Target, a dehydrogenase (DH) domain-containing protein from Paenibacillus: MSIFRLESFEYGPIDSRYIQSVDVIMQNLGPKTFDALIQGFHASGLFHLSLYALQKFPEPGSTITINNILTHNIPFSLQIVTNTNTTAYTAITVYAKNNGVLVAMFSQNEFLLFDPN

Starting binder, a nanobody of 118 residues: QVQLVESGGGLVQAGGSLRLSCAASGSTSSIGLRGWYRQAPGKERELVAAIFIRSGYTYYADSVKGRFTISRDNAKNTVYLQMNSLKPEDTAVYYCAALKSGSESAYWGQGTQVTVSS

Predicted structure:
């Protein structure tokens, strides 16, 4: 099982003051279907909760797009939990937008990765 | 529709144990994840433990690893949270959750209070 965490703070390297919304694209590049739990947090609490099955590559459901998760120009974190024991086949892309204009793109390299067990 | 009913909360001394239960009824065939969240006063709701239905894989928050165990009984359509070595910081309302795959909607129980005294 893999956990990916992206954090955005004011004046941080991912500066939340310029991020009104994010689009999250996930791809399964591997031969096995897996599930992803997506959670978004502000200081006020959980603001996003979704679950997707990512079909094995190259089936149509091997790519999932979650558009327009509103983050409201305030600090936030995204946590993505997968039920696979490898990160080798998981691709994550995040497009950060402000007023509909793309301001940044992040990959899984900007996520903190850890094993919860 | 899915209905979730929690039980097993209460008051316990630090170092003690509790077992929470969450019985599900209704249209459960599309549920992809069952889990436990908790919310302490003034804090955000956090995921404590989850089980992915297709794979049987489990997730635990760092703060509860080695102390809490999620399990299920398919015949009873029930999910359990065994909480051992309880600490005062485990004090919270515990909510069970069920998530449908491909959905931004979750089903929540009413919550059960767990209070751990020092």
């Amino acid at each position: 099982m893999s956990i990916f965490r992206l954090e955005s703070f004011e004046y941080g390297p991912i500066d939340s003051r310029y991020i009104q919304s994010v689009d999250v694209i996930m791809q399964n590049l591997g031969p096995k279907t897996f599930d992803a739990l997506i959670q978004g947090f502000h200081a006020s609490g959980l603001f996003h909760l979704s679950l997707y099955a990512l079909q094995k590559f190259p089936e149509p459901g091997s790519t999932i797009t979650i558009n327009n998760i509103l983050t409201h120009n305030i600090p936030f974190s995204l946590q993505i939990v997968t039920n696979t024991n490898t990160t080798a086949y998981t691709a994550i892309t995040v497009y950060a937008k402000n007023n509909g204009v793309l301001v940044a793109m992040f990959s899984q390299n900007e996520f903190l990765l850890f094993d919860p067990n | 529709q899915v209905q979730l009913v929690e039980s097993g909360g209460g008051l316990v001394q630090a170092g003690g144990s509790l077992r929470l239960s969450c019985a599900a009824s209704g249209s459960t065939s599309s549920i992809g994840l069952r889990g436990w969240y908790r919310q302490a006063p003034g804090k955000e709701r956090e995921l404590v433990a989850a089980i992915f239905i297709r794979s049987g894989y489990t997730y635990y928050a760092d703060s509860v690893k080695g102390r809490f165990t999620i399990s299920r009984d398919n015949a009873k359509n029930t999910v359990y949270l065994q909480m051992n070595s309880l600490k005062p910081e485990d004090t919270a309302v515990y909510y069970c959750a069920a998530l449908k795959s491909g959905s931004e909607s979750a089903y929540w129980g009413q919550g059960t209070q767990v209070t751990v005294s020092s």

The site lies mainly on the target's strands, where hydrophobic L37, L49, L51 and V81 sit alongside acidic D35 and polar Q39, with N83 in an adjoining loop. The binder's CDR1 touches target L37 and L51, its CDR2 covers the area around D35 and N83, and its CDR3 runs along the strand carrying L51. Framework residues add further contacts.

Numbering is sequential along each chain and follows no antibody scheme. All structures and binding outcomes here are computed, not measured. Each design is made from the best one so far, called the parent.

## Design 1

Problem: In CDR2, binder F52 rests against target D35, L51 and N83, and binder Y57 against N83. Is the F52L+Y57H variant going to bind the target worse?

Solution: Yes, it is predicted to bind far worse. No reliable bound arrangement emerges. Both replacements are smaller and may cover the surface around target N83 less well, but their effects cannot be separated.

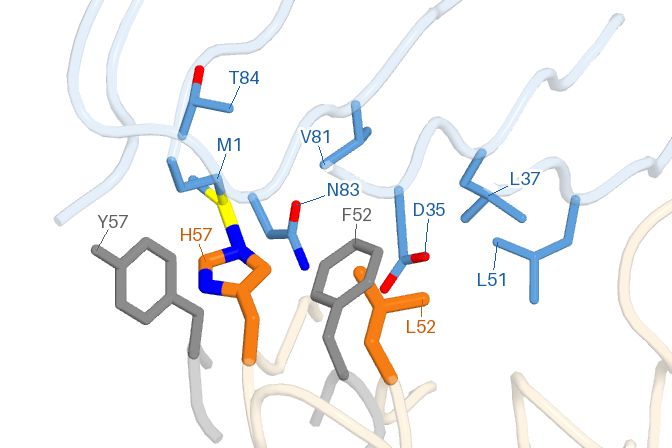
F52L+Y57H near target D35, L51 and N83, with old side chains in gray, new ones in orange and target residues in blue. In every panel, a dashed line is a polar contact in that particular model; the text goes by what most predictions agree on, which may be fewer bonds.

## Design 2

Problem: Binder L99, in CDR3, lies against target L49 and L51. Is L99T expected to enhance or reduce affinity?

Solution: It is expected to reduce it sharply. The binder can no longer be placed with confidence. Threonine is shorter and more polar, so it is probably a poor partner for the two target leucines.

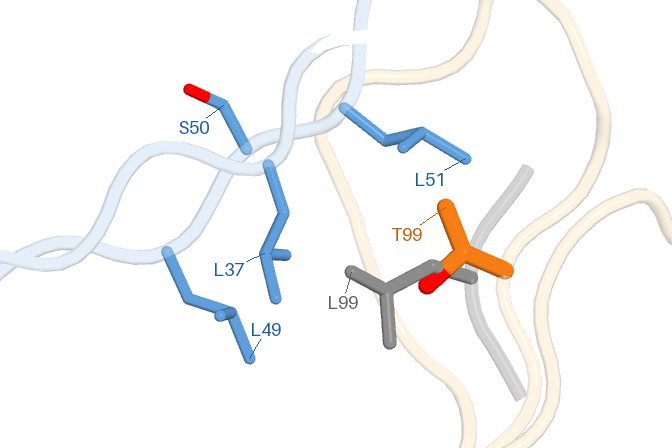
L99T, overlaid on the parent's pose, near target L49 and L51.

## Design 3

Problem: Binder Y57 leans on target N83. Does Y57L leave binding intact?

Solution: Yes, and predicted binding improves, making this the new parent. Leucine still contacts target N83, which suggests that a compact nonpolar side chain is enough here, without tyrosine's ring or hydroxyl.

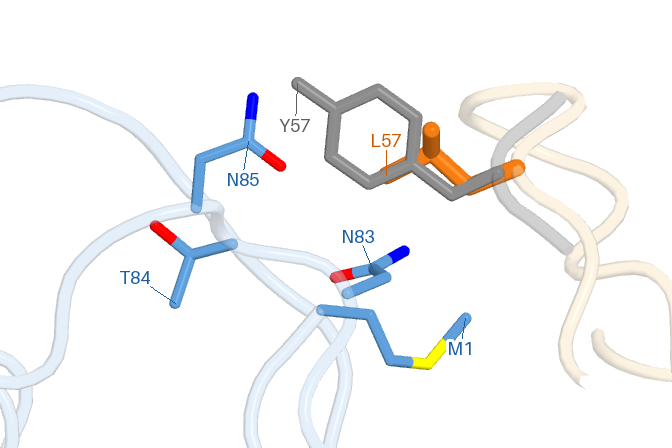
Y57L beside target M1, N83, T84 and N85.

## Design 4

Problem: Binder G102, in CDR3, shares a backbone-to-backbone hydrogen bond with target L51. How should G102W affect complex formation?

Solution: Complex formation is predicted to be strongly disfavoured. There is no dependable structure to inspect, but the bulky indole may not fit where the two backbones come so close.

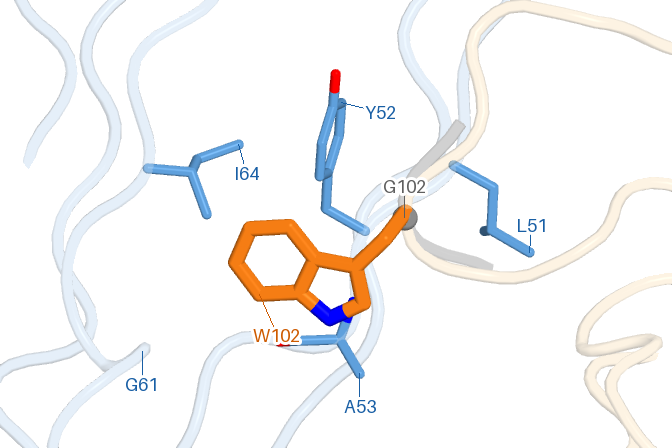
G102W near target L51, Y52 and A53.

## Design 5

Problem: Binder L57 contacts target N83, while S101 in CDR3 only grazes target L51, Y52 and A53. Is the L57Y+S101N variant going to bind worse?

Solution: Yes, much worse in the prediction. The restored tyrosine touches target M1 and N83 and hydrogen-bonds to N85. The asparagine brushes target L51 and A53, and binder E104 gains a hydrogen bond to target Y52. These added contacts do not explain the decline, though undoing Y57L plausibly contributes.

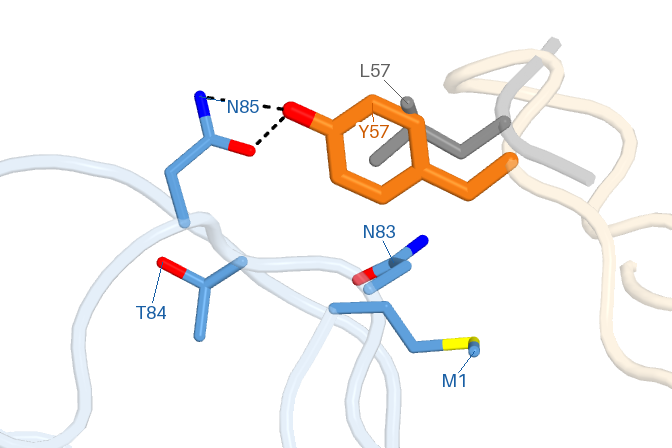
L57Y beside target M1, N83 and N85.

## Design 6

Problem: Binder S101 makes only glancing contact with target L51, Y52 and A53. Is S101A expected to raise or lower affinity?

Solution: It is expected to lower it. Alanine keeps just a faint contact with target L51. Since only a hydroxyl is removed, that group probably helps, perhaps by steadying CDR3 against the target.

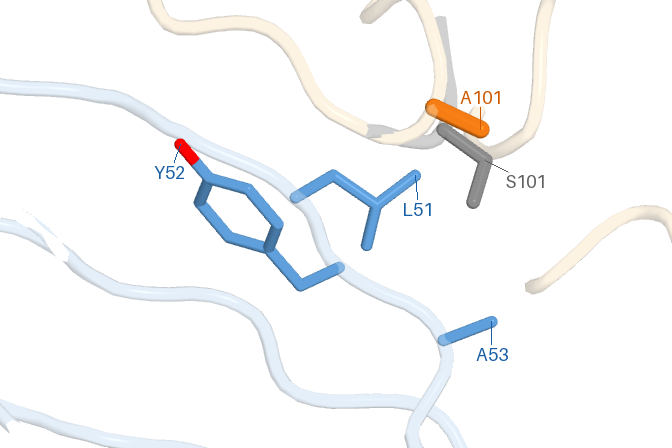
S101A next to target L51, Y52 and A53.

## Design 7

Problem: Binder F52 sits against target M1, D35, L51 and N83, and binder S101 skims target L51 to A53. Does F52L+S101D leave binding intact?

Solution: No, it severely impairs predicted binding. The binder's placement becomes uncertain. Losing the aromatic ring, bringing a charge near hydrophobic target L51, or both could be responsible.

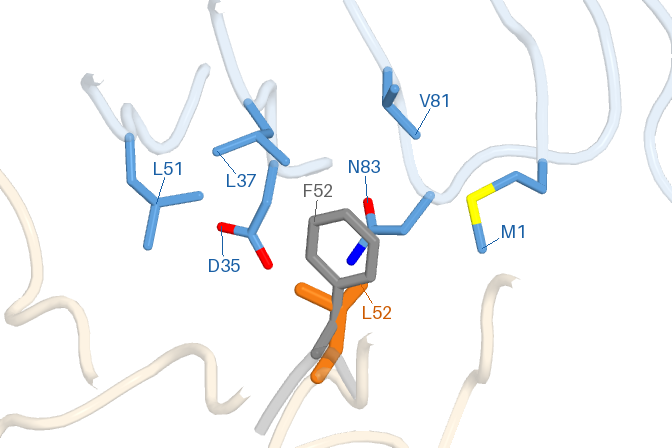
F52L, superimposed on the parent's pose, among target M1, D35, L51 and N83.

## Design 8

Problem: L33 in CDR1 touches target L37 and L51, and S103 in CDR3 hydrogen-bonds to target L51, backbone to backbone. What does L33I+S103E do to complex formation?

Solution: It is predicted to be heavily disfavoured. No trustworthy complex is found. Isoleucine's different branching might fit the target leucines poorly, or glutamate might disturb the backbone pairing, but neither is tested alone.

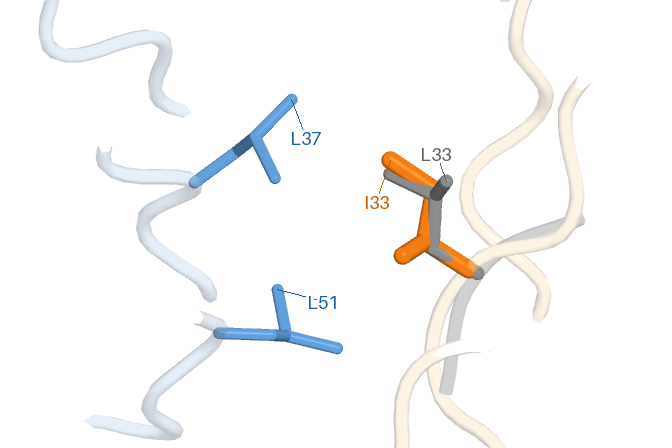
L33I with target L37 and L51.

## Design 9

Problem: Binder G102 and S103 both form main-chain hydrogen bonds with the backbone of target L51. Is the G102P+S103G variant going to bind worse?

Solution: No, it is predicted to bind better, and both substitutions join Y57L in the parent. P102 gives up its hydrogen bond but rests on target Y52, G103 keeps its bond, and binder S101 settles against target L51. Proline may stiffen the loop while glycine lets it bend to meet the strand. The credit belongs to the pair.

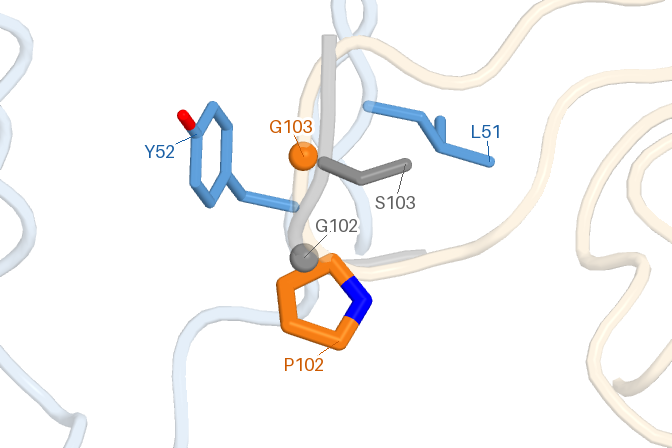
G102P+S103G alongside target L51 and Y52.

## Design 10

Problem: Binder S101 now presses on target L51. Is S101M expected to be affinity-enhancing or affinity-reducing?

Solution: It is expected to be strongly reducing. The modelling yields no convincing pose. Methionine could suit a leucine neighbour chemically, but it lacks the hydroxyl and may be too long for this space.

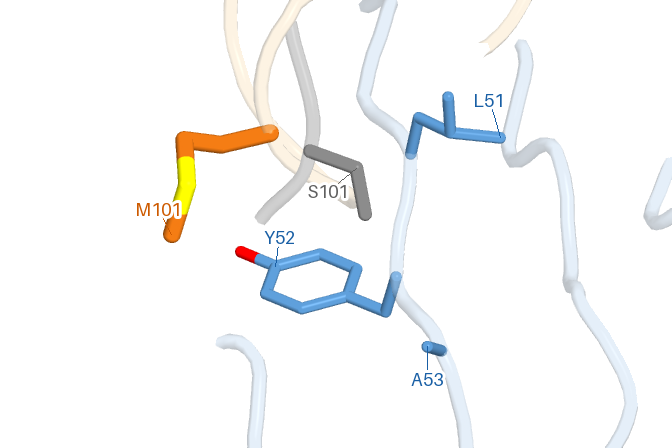
S101M, laid over the parent's pose, near target L51, Y52 and A53.

## Design 11

Problem: Binder S55, in CDR2, hydrogen-bonds to target N83. Does S55G leave binding intact?

Solution: Yes, and computed binding improves, so S55G is carried forward. Glycine has no lasting contact of its own, but binder R54 gains packing against target D35 and a backbone hydrogen bond to N83. Binder L47 and W108 lose contact with target Q39 and L46, respectively. Glycine's flexibility probably lets the loop seat R54 well enough to outweigh these losses.

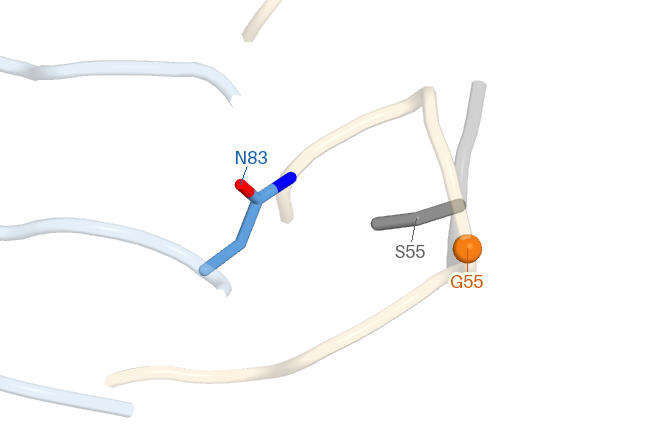
S55G beside target N83.

## Design 12

Problem: Binder G103 pairs its backbone with that of target L51. What is the outcome of G103A for complex formation?

Solution: Complex formation is predicted to be disfavoured. The hydrogen bond survives, and binder L47, F52 and L99 gain contacts with target Q39, T82 and S50, respectively. The contacts therefore offer no explanation, though the loop may prefer a shape that glycine adopts more easily.

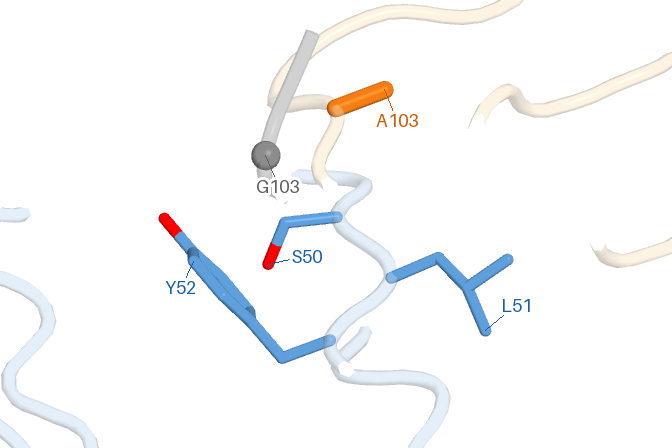
G103A near target S50, L51 and Y52.

## Design 13

Problem: Binder Y59, in CDR2, covers target M1, I3 and V81 and hydrogen-bonds to Q79. Is the Y59K variant going to bind worse?

Solution: Yes, far worse by prediction. Its bound position is unresolved. A flexible, charged lysine is probably no replacement for a broad ring over this hydrophobic patch, with a hydroxyl for its polar edge.

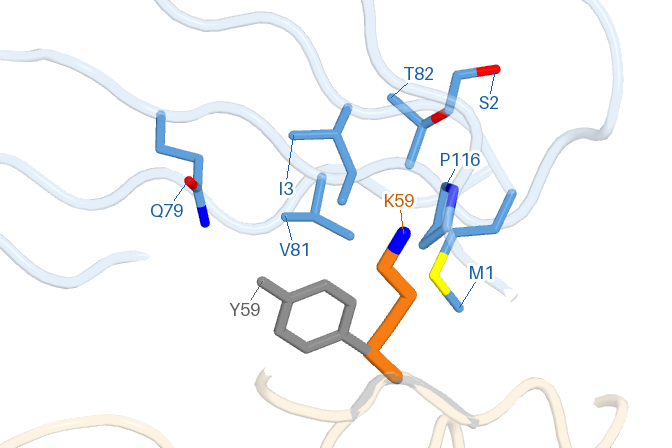
Y59K, overlaid on the parent's pose, with target M1, I3, Q79 and V81.

## Design 14

Problem: R54 in CDR2 touches target T33, forms a salt bridge with D35 and makes a backbone hydrogen bond to N83. Binder G103 bonds to the backbone of target L51. Is R54S+G103A expected to enhance or reduce affinity?

Solution: It is expected to reduce it greatly. No credible pose results. G103A is already unfavourable alone, and removing the charge that pairs with target D35 likely adds to the cost.

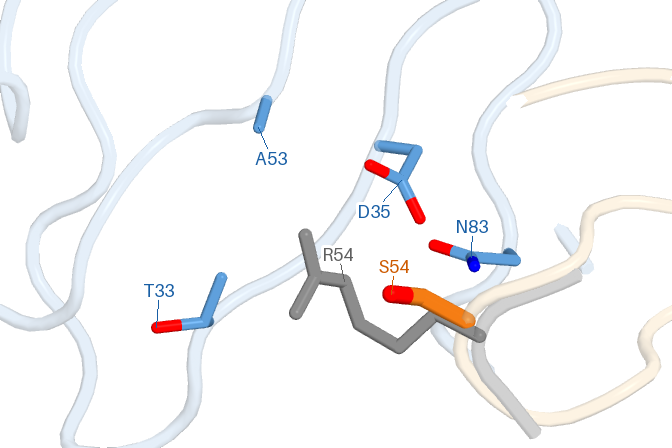
R54S, superimposed on the parent's pose, near target T33, D35 and N83.

## Design 15

Problem: Binder R54 pairs its positive charge with target D35 and also contacts T33 and N83. Does R54K leave binding intact?

Solution: No, modelled binding is badly impaired. Lysine hardly reaches those three residues and forms no salt bridge. Binder F52 also loses target L37, while binder L47 regains target Q39. Charge alone seems insufficient without arginine's reach and flat guanidinium group.

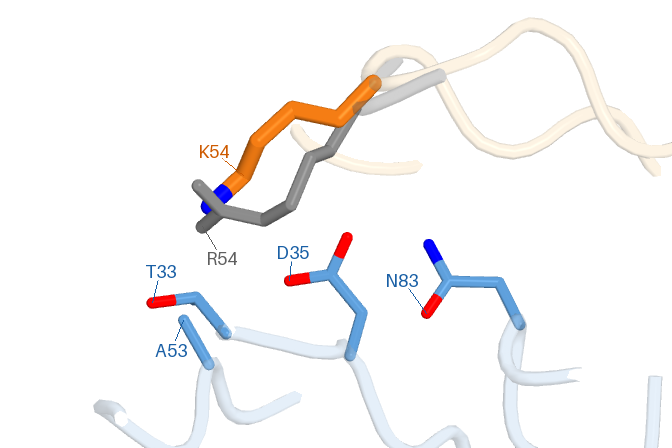
R54K beside target T33, D35 and N83.

## Design 16

Problem: The parent retains R54 against target T33, D35 and N83. How should R54Q affect complex formation?

Solution: It is predicted to be strongly disfavoured. The pose is too uncertain to assign contacts. Glutamine can donate hydrogen bonds, but being shorter and neutral it probably cannot replace arginine's hold on target D35.

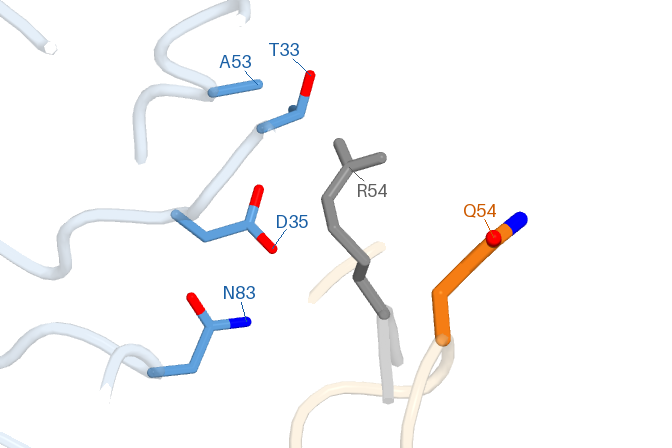
R54Q, laid over the parent's pose, with target T33, D35 and N83.

## Design 17

Problem: Binder F52 now contacts target M1, D35, L37, L51, V81 and N83, and binder R54 forms its salt bridge with D35. Is the F52L+R54E variant going to bind worse?

Solution: Yes, predicted binding falls steeply. No reliable complex emerges. Glutamate may be repelled by target D35, and leucine may underfill the ring's space, but the share of each is unknown.

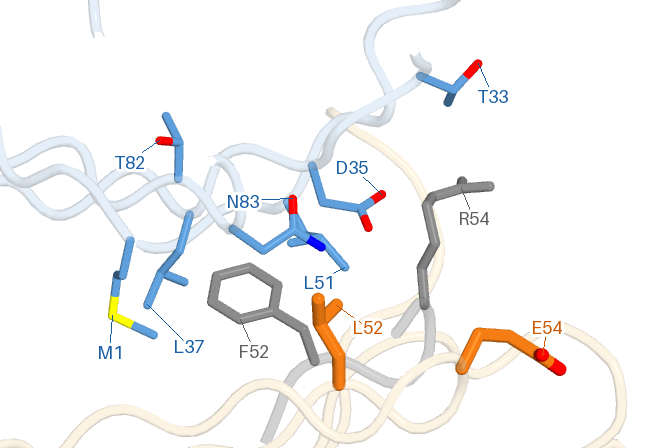
F52L+R54E, overlaid on the parent's pose, among target T33, D35, L37, L51 and N83.

## Design 18

Problem: Binder R54 engages target T33, D35 and N83. Is R54S on its own expected to raise or lower affinity?

Solution: It is expected to lower it sharply. The binder cannot be confidently positioned even with G103 retained. As with the other replacements here, the likely cause is loss of arginine's salt bridge and packing.

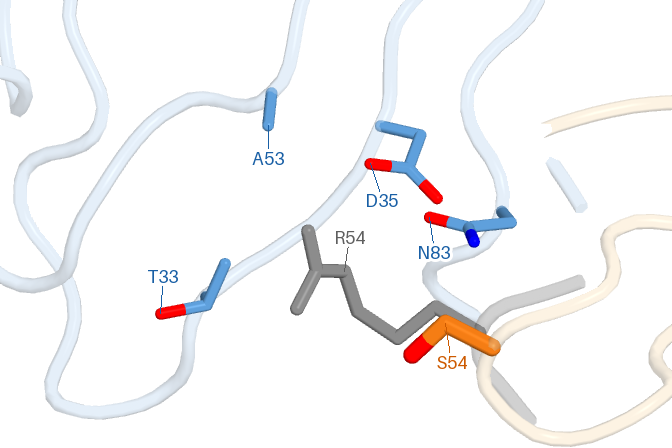
R54S next to target T33, D35, A53 and N83.

## What this target wants

The best overall is design 11, carrying S55G+Y57L+G102P+S103G. It is predicted to bind far better than the starting nanobody, and its interface is modelled with confidence.

Final sequence: QVQLVESGGGLVQAGGSLRLSCAASGSTSSIGLRGWYRQAPGKERELVAAIFIRGGLTYYADSVKGRFTISRDNAKNTVYLQMNSLKPEDTAVYYCAALKSPGESAYWGQGTQVTVSS

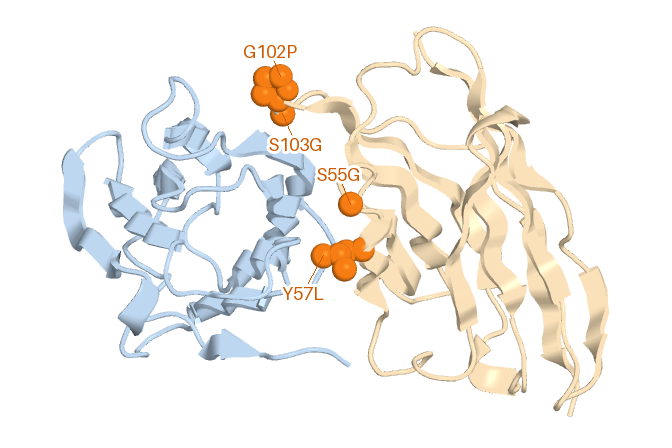
The whole final complex, with the target in pale blue, the binder in pale orange and side chains that differ from the start as orange spheres.

In CDR2, the predictions favour arginine at 54 for target D35 and tyrosine at 59 for target M1, I3, V81 and Q79. Near target N83, they prefer glycine to serine at binder position 55, and leucine to tyrosine at 57. Binder F52 makes broad contact and appears worth keeping, although it is only ever replaced alongside another substitution.

In CDR3, they favour leucine at 99 against target L49 and L51, and serine at 101, which in the final model hydrogen-bonds to the backbone of target A53. Proline at 102 and glycine at 103 together supply packing on target Y52 and backbone pairing with L51. Outside these loops, binder L33 meets target L37 and L51, binder Y37 hydrogen-bonds to target Q39, and binder W108 rests on target L49.

The predictions argue against polar or charged replacements at binder positions 59 and 99, bulky side chains at 101 and 102, and even small steps such as R54K, S101A and G103A. Extra contacts alone do not ensure a gain. The favoured binder keeps its hydrophobic cover and its arginine salt bridge, with compact loop residues that appear to help seat them.